Designing a nanobody against HI_0804

The target is the uncharacterized protein HI_0804 from Haemophilus influenzae.

Target sequence: MFTLPYYLPQNLNKCIISESKTLEKNSLIYAQGEKPKEFYFLKQGLVGLYHSLENGKETLTRLYHANEYFGFRTIFSETSYHCSAKVLMEADIVRIFPGNHANFIANNPDFSCYLMKQLSNELLMQNTE

Starting nanobody, numbered sequentially along the chain: QVQLVESGGGLVQPGGSLRLSCAASGFTFSKYNFYWVRQPPGKGLEWVSGIIAINGKTIYADSVEGRFTIIRDNDKKMVYLQMTSLKTEDTAVYYCAKGSSERGGGELDYEGQGTQVTVSS

Predicted starting complex, target first:
């Protein structure tokens, strides 16, 4: 059993939150090079991040499991997606539209700290290996 | 240093069985998720299976569910993929990958050369 998330999407303020949508295997959630306007919560299923190499082949670089947020790494850095996000197992996702980032952070300070902690842990784990 | 060494591939007829092995070293084995990922001829990487460190849950791509079994042996620091009812579509180089986080959401670490599985009449 996966650990329940620290924050659920319905508890977020000053943002638009979609109803859950079921996406079939191989659905493209976002493409490498697109400019982000939203991020996501994975309620069920499996999502993979793919990076397109110079030789045209895709490499699978990252997985997200149920009860994880994804797509937030690039939206808050205000850069284009570095990878494409594809559904690997039929997935239920929620889309989160934060609007103005400063306003979103000001109205969701605990959630913002939670995400920052997740990013920091990811950096630490990469560096220690 | 982190090492993942795949073995056990070979040539097999449709309907046959193989067991792939992944020997792991250089890290605390029990803390991490492990995955099997394959590369069919001329295509990109395709996720096959995973085993979650925290709860031991196994997950499979639809194309292999019911035919493949991922197995973790913490004592031997081995991950296996038991494959049965093999099809020509299963022909690929198979890679063992380690997740970077025991909680999921991590980068996939590919350290081995992979092992070739060829399913042909």
């Amino acid at each position: 059993m996966f650990t329940l998330p620290y924050y659920l999407p319905q508890n977020l303020n000053k943002c638009i939150i979609s109803e859950s949508k079921t996406l079939e295997k191989n659905s493209l959630i976002y493409a490498q090079g697109e400019k982000p306007k939203e991020f996501y919560f994975l309620k069920q299923g499996l999502v993979g991040l793919y990076h397109s190499l110079e030789n045209g082949k895709e490499t699978l670089t990252r997985l997200y499991h149920a009860n994880e947020y994804f797509g937030f790494r690039t939206i808050f850095s205000e850069t284009s997606y570095h990878c494409s996000a594809k559904v690997l197992m039929e997935a239920d996702i929620v889309r989160i539209f934060p609007g103005n980032h400063a306003n979103f952070i000001a109205n969701n300070p605990d959630f913002s700290c939670y995400l920052m902690k997740q990013l920091s842990n990811e950096l630490l784990m990469q560096n220690t290996e | 240093q982190v090492q993942l060494v795949e073995s056990g591939g070979g040539l097999v007829q449709p309907g046959g069985s193989l067991r792939l092995s992944c020997a792991a070293s250089g890290f605390t084995f029990s803390k991490y998720n492990f995955y099997w990922v394959r590369q069919p001829p001329g295509k990109g990487l395709e996720w096959v299976s995973g085993i979650i460190a925290i709860n031991g849950k196994t997950i499979y791509a639809d194309s292999v569910e019911g035919r493949f079994t991922i197995i973790r042996d913490n004592d031997k620091k081995m991950v296996y993929l038991q494959m049965t009812s093999l099809k020509t579509e299963d022909t690929a180089v198979y890679y063992c990958a380690k997740g970077s986080s025991e909680r999921g959401g991590g980068e996939l670490d590919y350290e081995g050369q992979g092992t070739q599985v060829t399913v042909s009449s």

Every structure and effect described here comes from a computed assessment of the interface, not from a measurement.

Candidate 1. How does the binder replacement E107D affect recognition of the target?

Result: Predicted recognition looks essentially the same. E107 rests against target Q126. The shorter aspartate hydrogen-bonds to that residue and forms salt bridges with target R62 and R73. Other contacts appear at target T3 and H65, but binder L45 loses its backbone hydrogen bond to target E58. Gains and losses may cancel, and the starting design is kept.

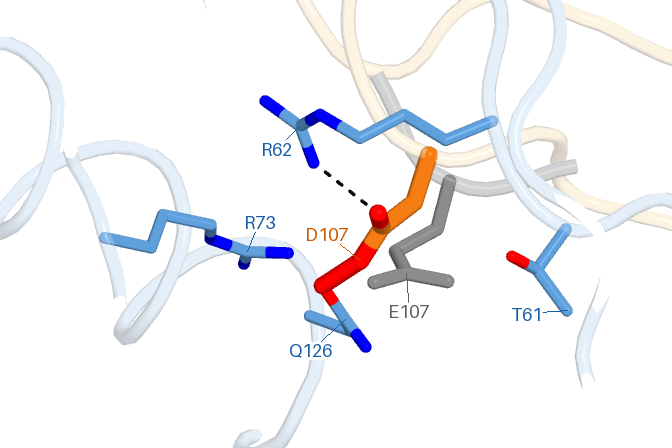
E107D near target R62, R73 and Q126, with the old side chain gray, the new one orange and target residues blue. Dashes in these pictures mark polar contacts in a single prediction; the text goes by what most predictions agree on, which may be fewer bonds.

Candidate 2. Do I52Y, I54R and D109E together cost us any binding?

Result: No, predicted binding holds. In CDR2, I52 only grazes target H65, whereas the larger, polar tyrosine hydrogen-bonds to it and reaches target M1 and F2. Positions 54 and 109 previously had no steady partner; now R54 meets target M1 and E109 brushes target Q126. Binder F27 and T28 pick up target E129, while binder I59 leaves target M89. The added contacts bring no clear benefit, and the replacements are dropped.

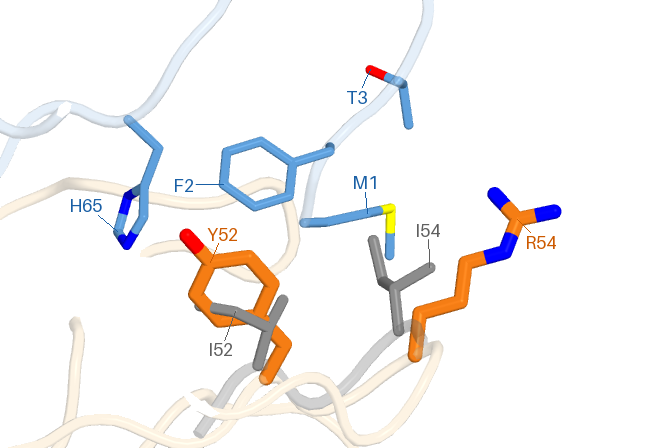
I52Y and I54R beside target M1, F2, T3 and H65.

Candidate 3. Would Y110M make the nanobody bind any differently from the best design so far?

Result: Yes, it is predicted to bind far more weakly. Framework residue Y110 hydrogen-bonds to the backbone of target L60, and methionine has no hydroxyl to do the same. That loss may contribute, but the variant cannot be placed reliably on the target, so its contacts are unknown. Y110 stays.

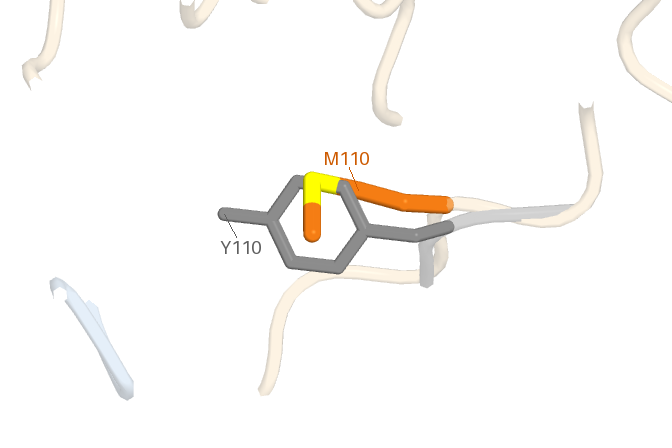
Y110M, with the old binder laid onto the new pose.

Candidate 4. Should we expect K98H, G105K and E107S to boost binding?

Result: No, expect a steep decline. Originally, K98 in CDR3 has no steady partner, the G105 backbone hydrogen-bonds to target R62 and E68, and E107 touches target Q126. No dependable arrangement emerges for the variant. Lysine may disturb a backbone shape that glycine allows, but any of the three could be responsible, and none is kept.

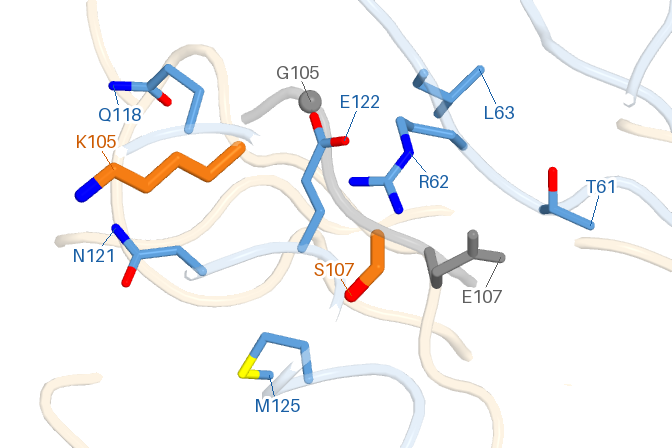
G105K and E107S with target R62, L63, Q118, E122 and M125.

Candidate 5. True or false: Y35L, N55W and G105Y make the nanobody a weaker binder.

Result: True, it is predicted to be much weaker, and its placement becomes uncertain. Y35 in CDR1 lies against target L63 and H65, making a hydrogen bond to the histidine that a leucine side chain cannot supply. N55 in CDR2 only skims target F2. Binder G105 again gains a large side chain, which casts suspicion on that change without isolating it. The set is discarded.

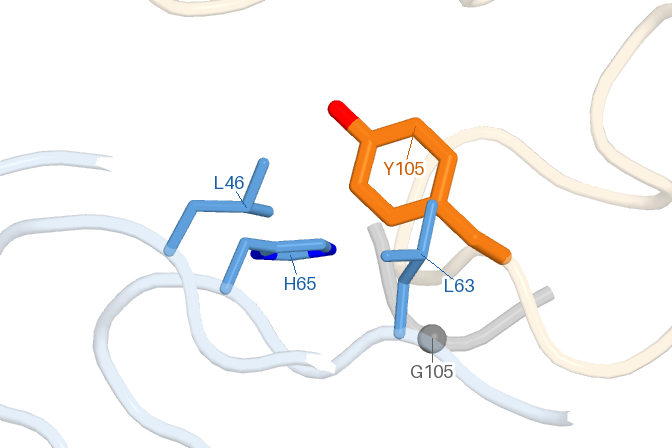
G105Y with target L46, L63 and H65, the old binder laid onto the new pose.

Candidate 6. Relative to the best design so far, would E107R be expected to raise or lower binding?

Result: Raise it, by a large predicted margin. Arginine keeps the contact with target Q126, extends along target R62 and E122, and hydrogen-bonds to the latter's backbone. Neighbouring binder L108 also gains contact with target R62. Longer reach and the removal of a negative charge near target E122 plausibly outweigh having two arginines close together. E107R is carried forward.

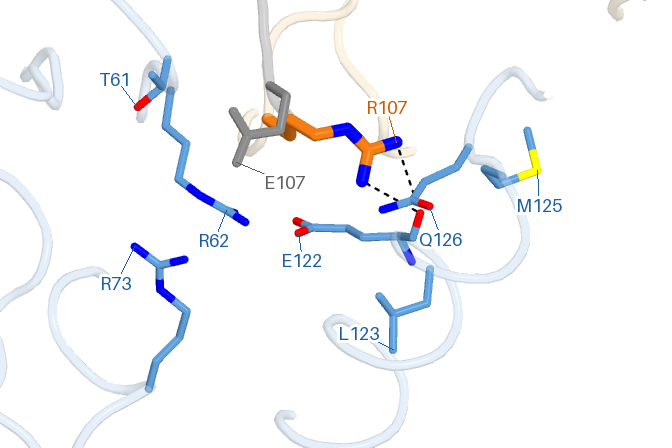
E107R among target R62, E122, M125 and Q126.

Candidate 7. What do I54R, G104R and D109E do to recognition of the target?

Result: Predicted recognition hardly changes. G104 just reaches target E68, whereas R104 hydrogen-bonds to target Q118. The previously unengaged position 109 now brushes target M125 through N127, and binder V2, S100 and E102 gain contacts. However, position 54 lets go of target F2, and binder R107 loses its packing and hydrogen bond with target E122. This looks like an even trade, and it is not adopted.

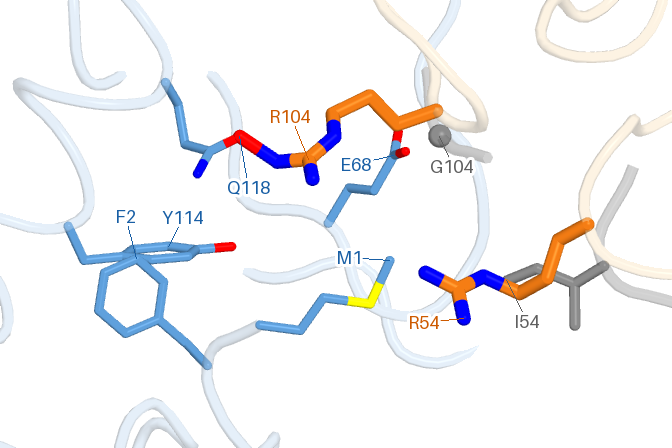
G104R and I54R with target F2, E68, Y114 and Q118.

Candidate 8. Is there a binding cost to S100Y, E102Q and Y110W?

Result: Yes, a large loss is predicted, with no trustworthy complex to inspect. Beforehand, in CDR3, S100 lightly touches target E122 and M125, and E102 has no steady partner. Tryptophan may fail to reproduce the bond from binder Y110 to the target L60 backbone, or tyrosine at 100 may crowd the target helix. All three are set aside.

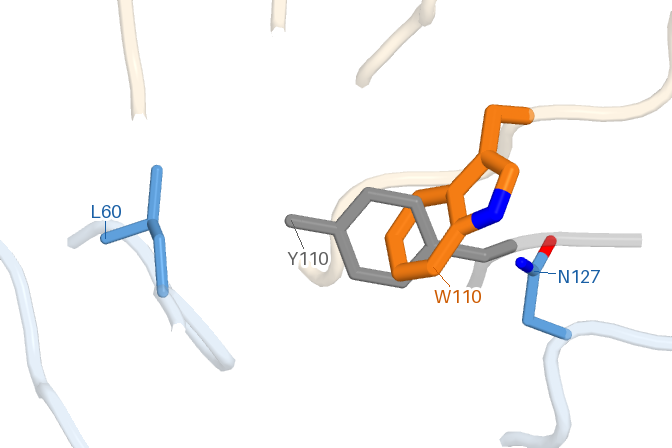
Y110W with target L60 and N127.

Candidate 9. Would Y35Q, R107Y and Y110I change how strongly the nanobody binds?

Result: Yes, modelled binding is far weaker. Each original residue makes a hydrogen bond: Y35 to target H65, R107 to the target E122 backbone, and Y110 to the target L60 backbone. Disturbing them all may remove too much support, though the new complex is too uncertain to show how. The E107R design stands.

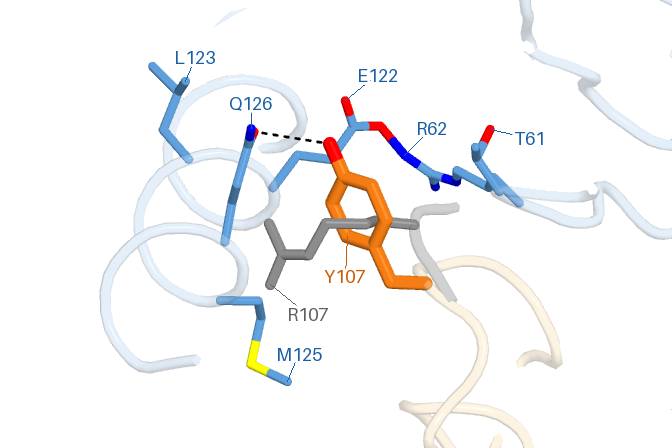
R107Y among target R62, E122, M125 and Q126.

Candidate 10. Is a boost in binding likely from R103Y, L108W and Y110L?

Result: No, expect a sharp decline. R103 has no steady contact to lose, but L108 nestles against target L60 through L63 and pairs its backbone with target T61. Tryptophan may be too bulky there, while Y110L removes the hydroxyl available to target L60. Without a reliable structure the cause remains open, and nothing is retained.

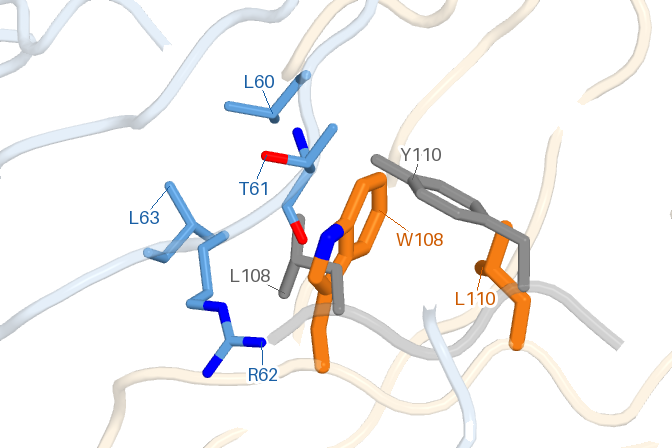
L108W and Y110L with target L60, T61, R62 and L63.

Candidate 11. True or false: G106W weakens binding to the target.

Result: True, predicted binding falls greatly, and no convincing placement is found. G106 makes a backbone-to-backbone hydrogen bond with target L63. Lying so close to the strand probably leaves no room for an indole ring, or requires glycine's flexibility. G106 stays.

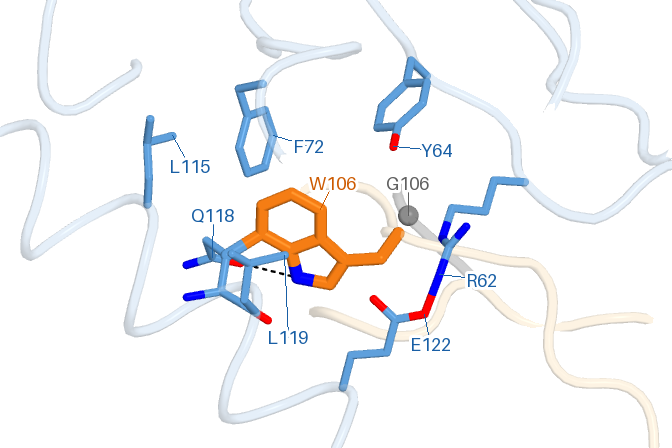
G106W with target R62, Y64, F72, L115 and L119.

Candidate 12. Would I54R, E102P and G104R be expected to raise or lower binding relative to the best design so far?

Result: Raise it slightly, the prediction suggests. Proline settles against target M125, where E102 had no steady contact. Position 104 trades a faint touch on target E68 for hydrogen bonds to target Y114 and Q118, while position 54 loosens its contact with target F2. Candidate 7 has both arginines without a gain, so the nonpolar proline may help, although that candidate also differs by D109E. All three replacements are carried forward.

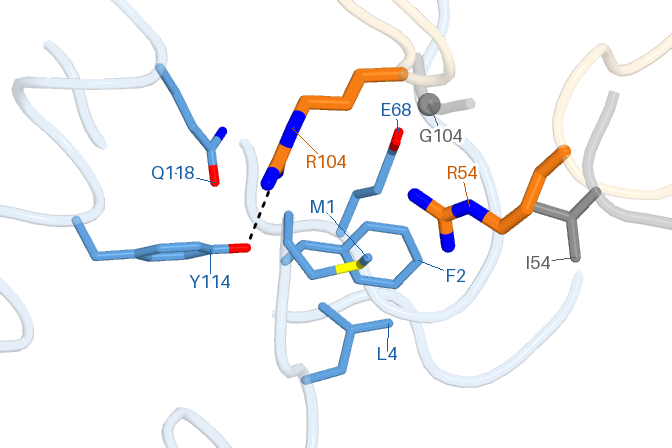
G104R and I54R near target F2, L4, E68, Y114 and Q118.

Candidate 13. How is recognition affected by T58K, R103Y and D109E?

Result: Predicted recognition improves slightly. Unlike R103, tyrosine leans on target F2, a reasonable pairing of aromatic rings. Neither position 58 in CDR2 nor position 109 has a steady target contact before or after. Y103 offers the most visible explanation, but it is not tested alone. All three are kept.

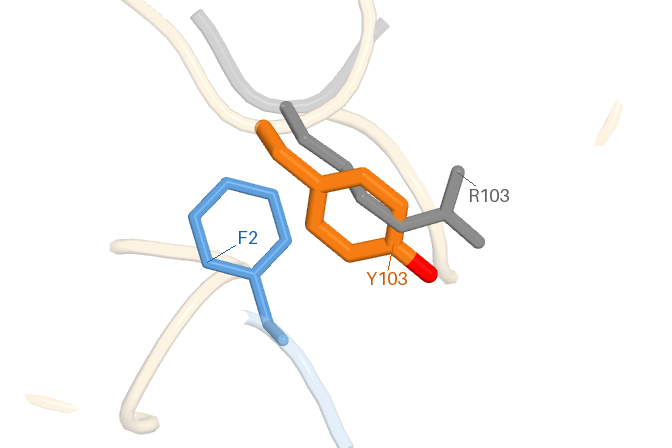
R103Y beside target F2.

Candidate 14. Do R104Q, R107L and Y110L cost us anything in binding?

Result: No, computed binding holds. Glutamine preserves the hydrogen bond from position 104 to target Q118 and adds one to target Y114. L107 still contacts target R62, E122 and Q126, giving up a salt bridge with the glutamate but also relieving a like-charge encounter with the arginine. L110 loses the bond to target L60 and only grazes target E129. Meanwhile, binder L45 shifts its backbone pairing from target E58 to target L60, which may compensate. Tyrosine at 110 is thus dispensable in this setting, but the best design so far is unchanged.

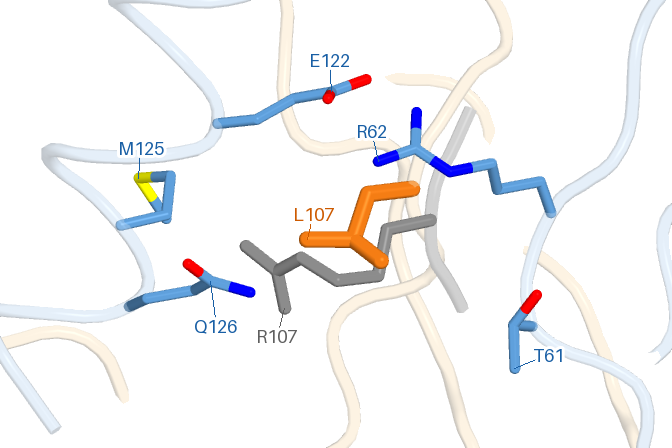
R107L among target R62, E122, M125 and Q126.

Candidate 15. Would I52L, R104G and R107D leave the nanobody binding any differently?

Result: Yes, far more weakly in the prediction. L52 touches target H65 just as isoleucine does. G104 loses target Q118 and merely skims target E68, while D107 exchanges target E122 and Q126 for salt bridges with target R62 and R73. Despite some new contacts elsewhere, binder D62 also loses target K25, and binder Y103 loses target F2. A looser hold on the helix is a plausible cause, and the replacements are rejected.

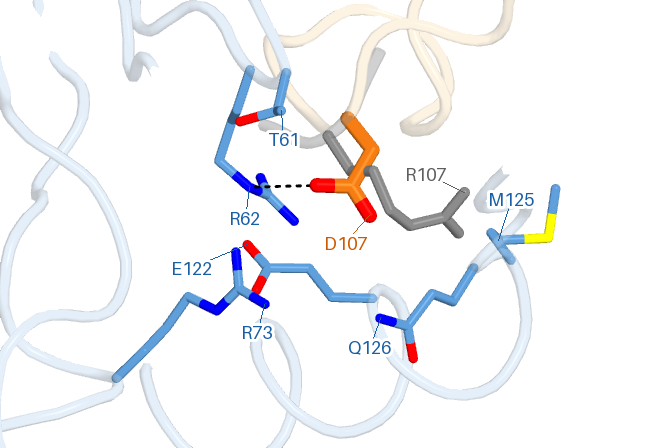
R107D with target R62, R73, E122 and Q126.

The best design overall is candidate 13, which carries I54R, T58K, E102P, R103Y, G104R, E107R and D109E. Its interface is modelled with confidence, and its predicted binding is far better than that of the starting design.

Final sequence: QVQLVESGGGLVQPGGSLRLSCAASGFTFSKYNFYWVRQPPGKGLEWVSGIIARNGKKIYADSVEGRFTIIRDNDKKMVYLQMTSLKTEDTAVYYCAKGSSPYRGGRLEYEGQGTQVTVSS

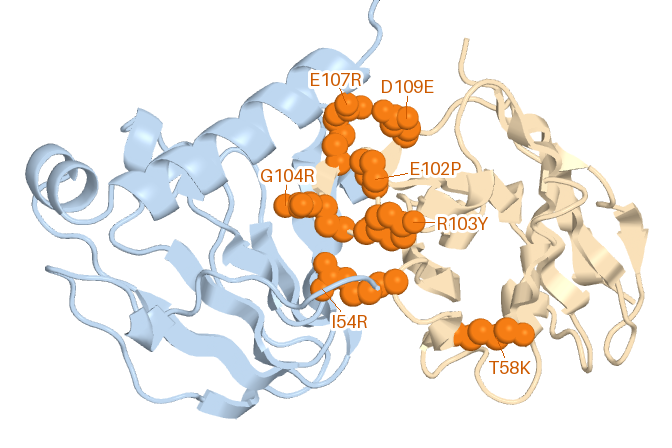
The final complex, with the target pale blue, the binder pale orange and side chains that differ from the start as orange spheres.

The predictions favor a binder that lies closely along target L60 through L63, with glycines at 105 and 106 and leucine at 108. Around that core, binder Y35 meets target L63 and H65, binder L45 pairs with the target strand, and binder W47 and I59 cover the hydrophobic patch at target L46 and M89. The last three binder positions are never varied, so their roles rest on contacts alone.

The clearest predicted gain comes from arginine at 107 reaching the helix at target E122 and Q126, although leucine also serves in one combination. Smaller gains accompany sets that supply a long hydrogen-bonding side chain at 104, proline at 102 and an aromatic ring at 103. Tyrosine is the safer choice at 110, with leucine tolerated in one setting. The predictions argue against an acid at 107, even one that forms salt bridges, and against bulk at 106. Large replacements at 105 and 108 also look risky, though they are tried only alongside other changes.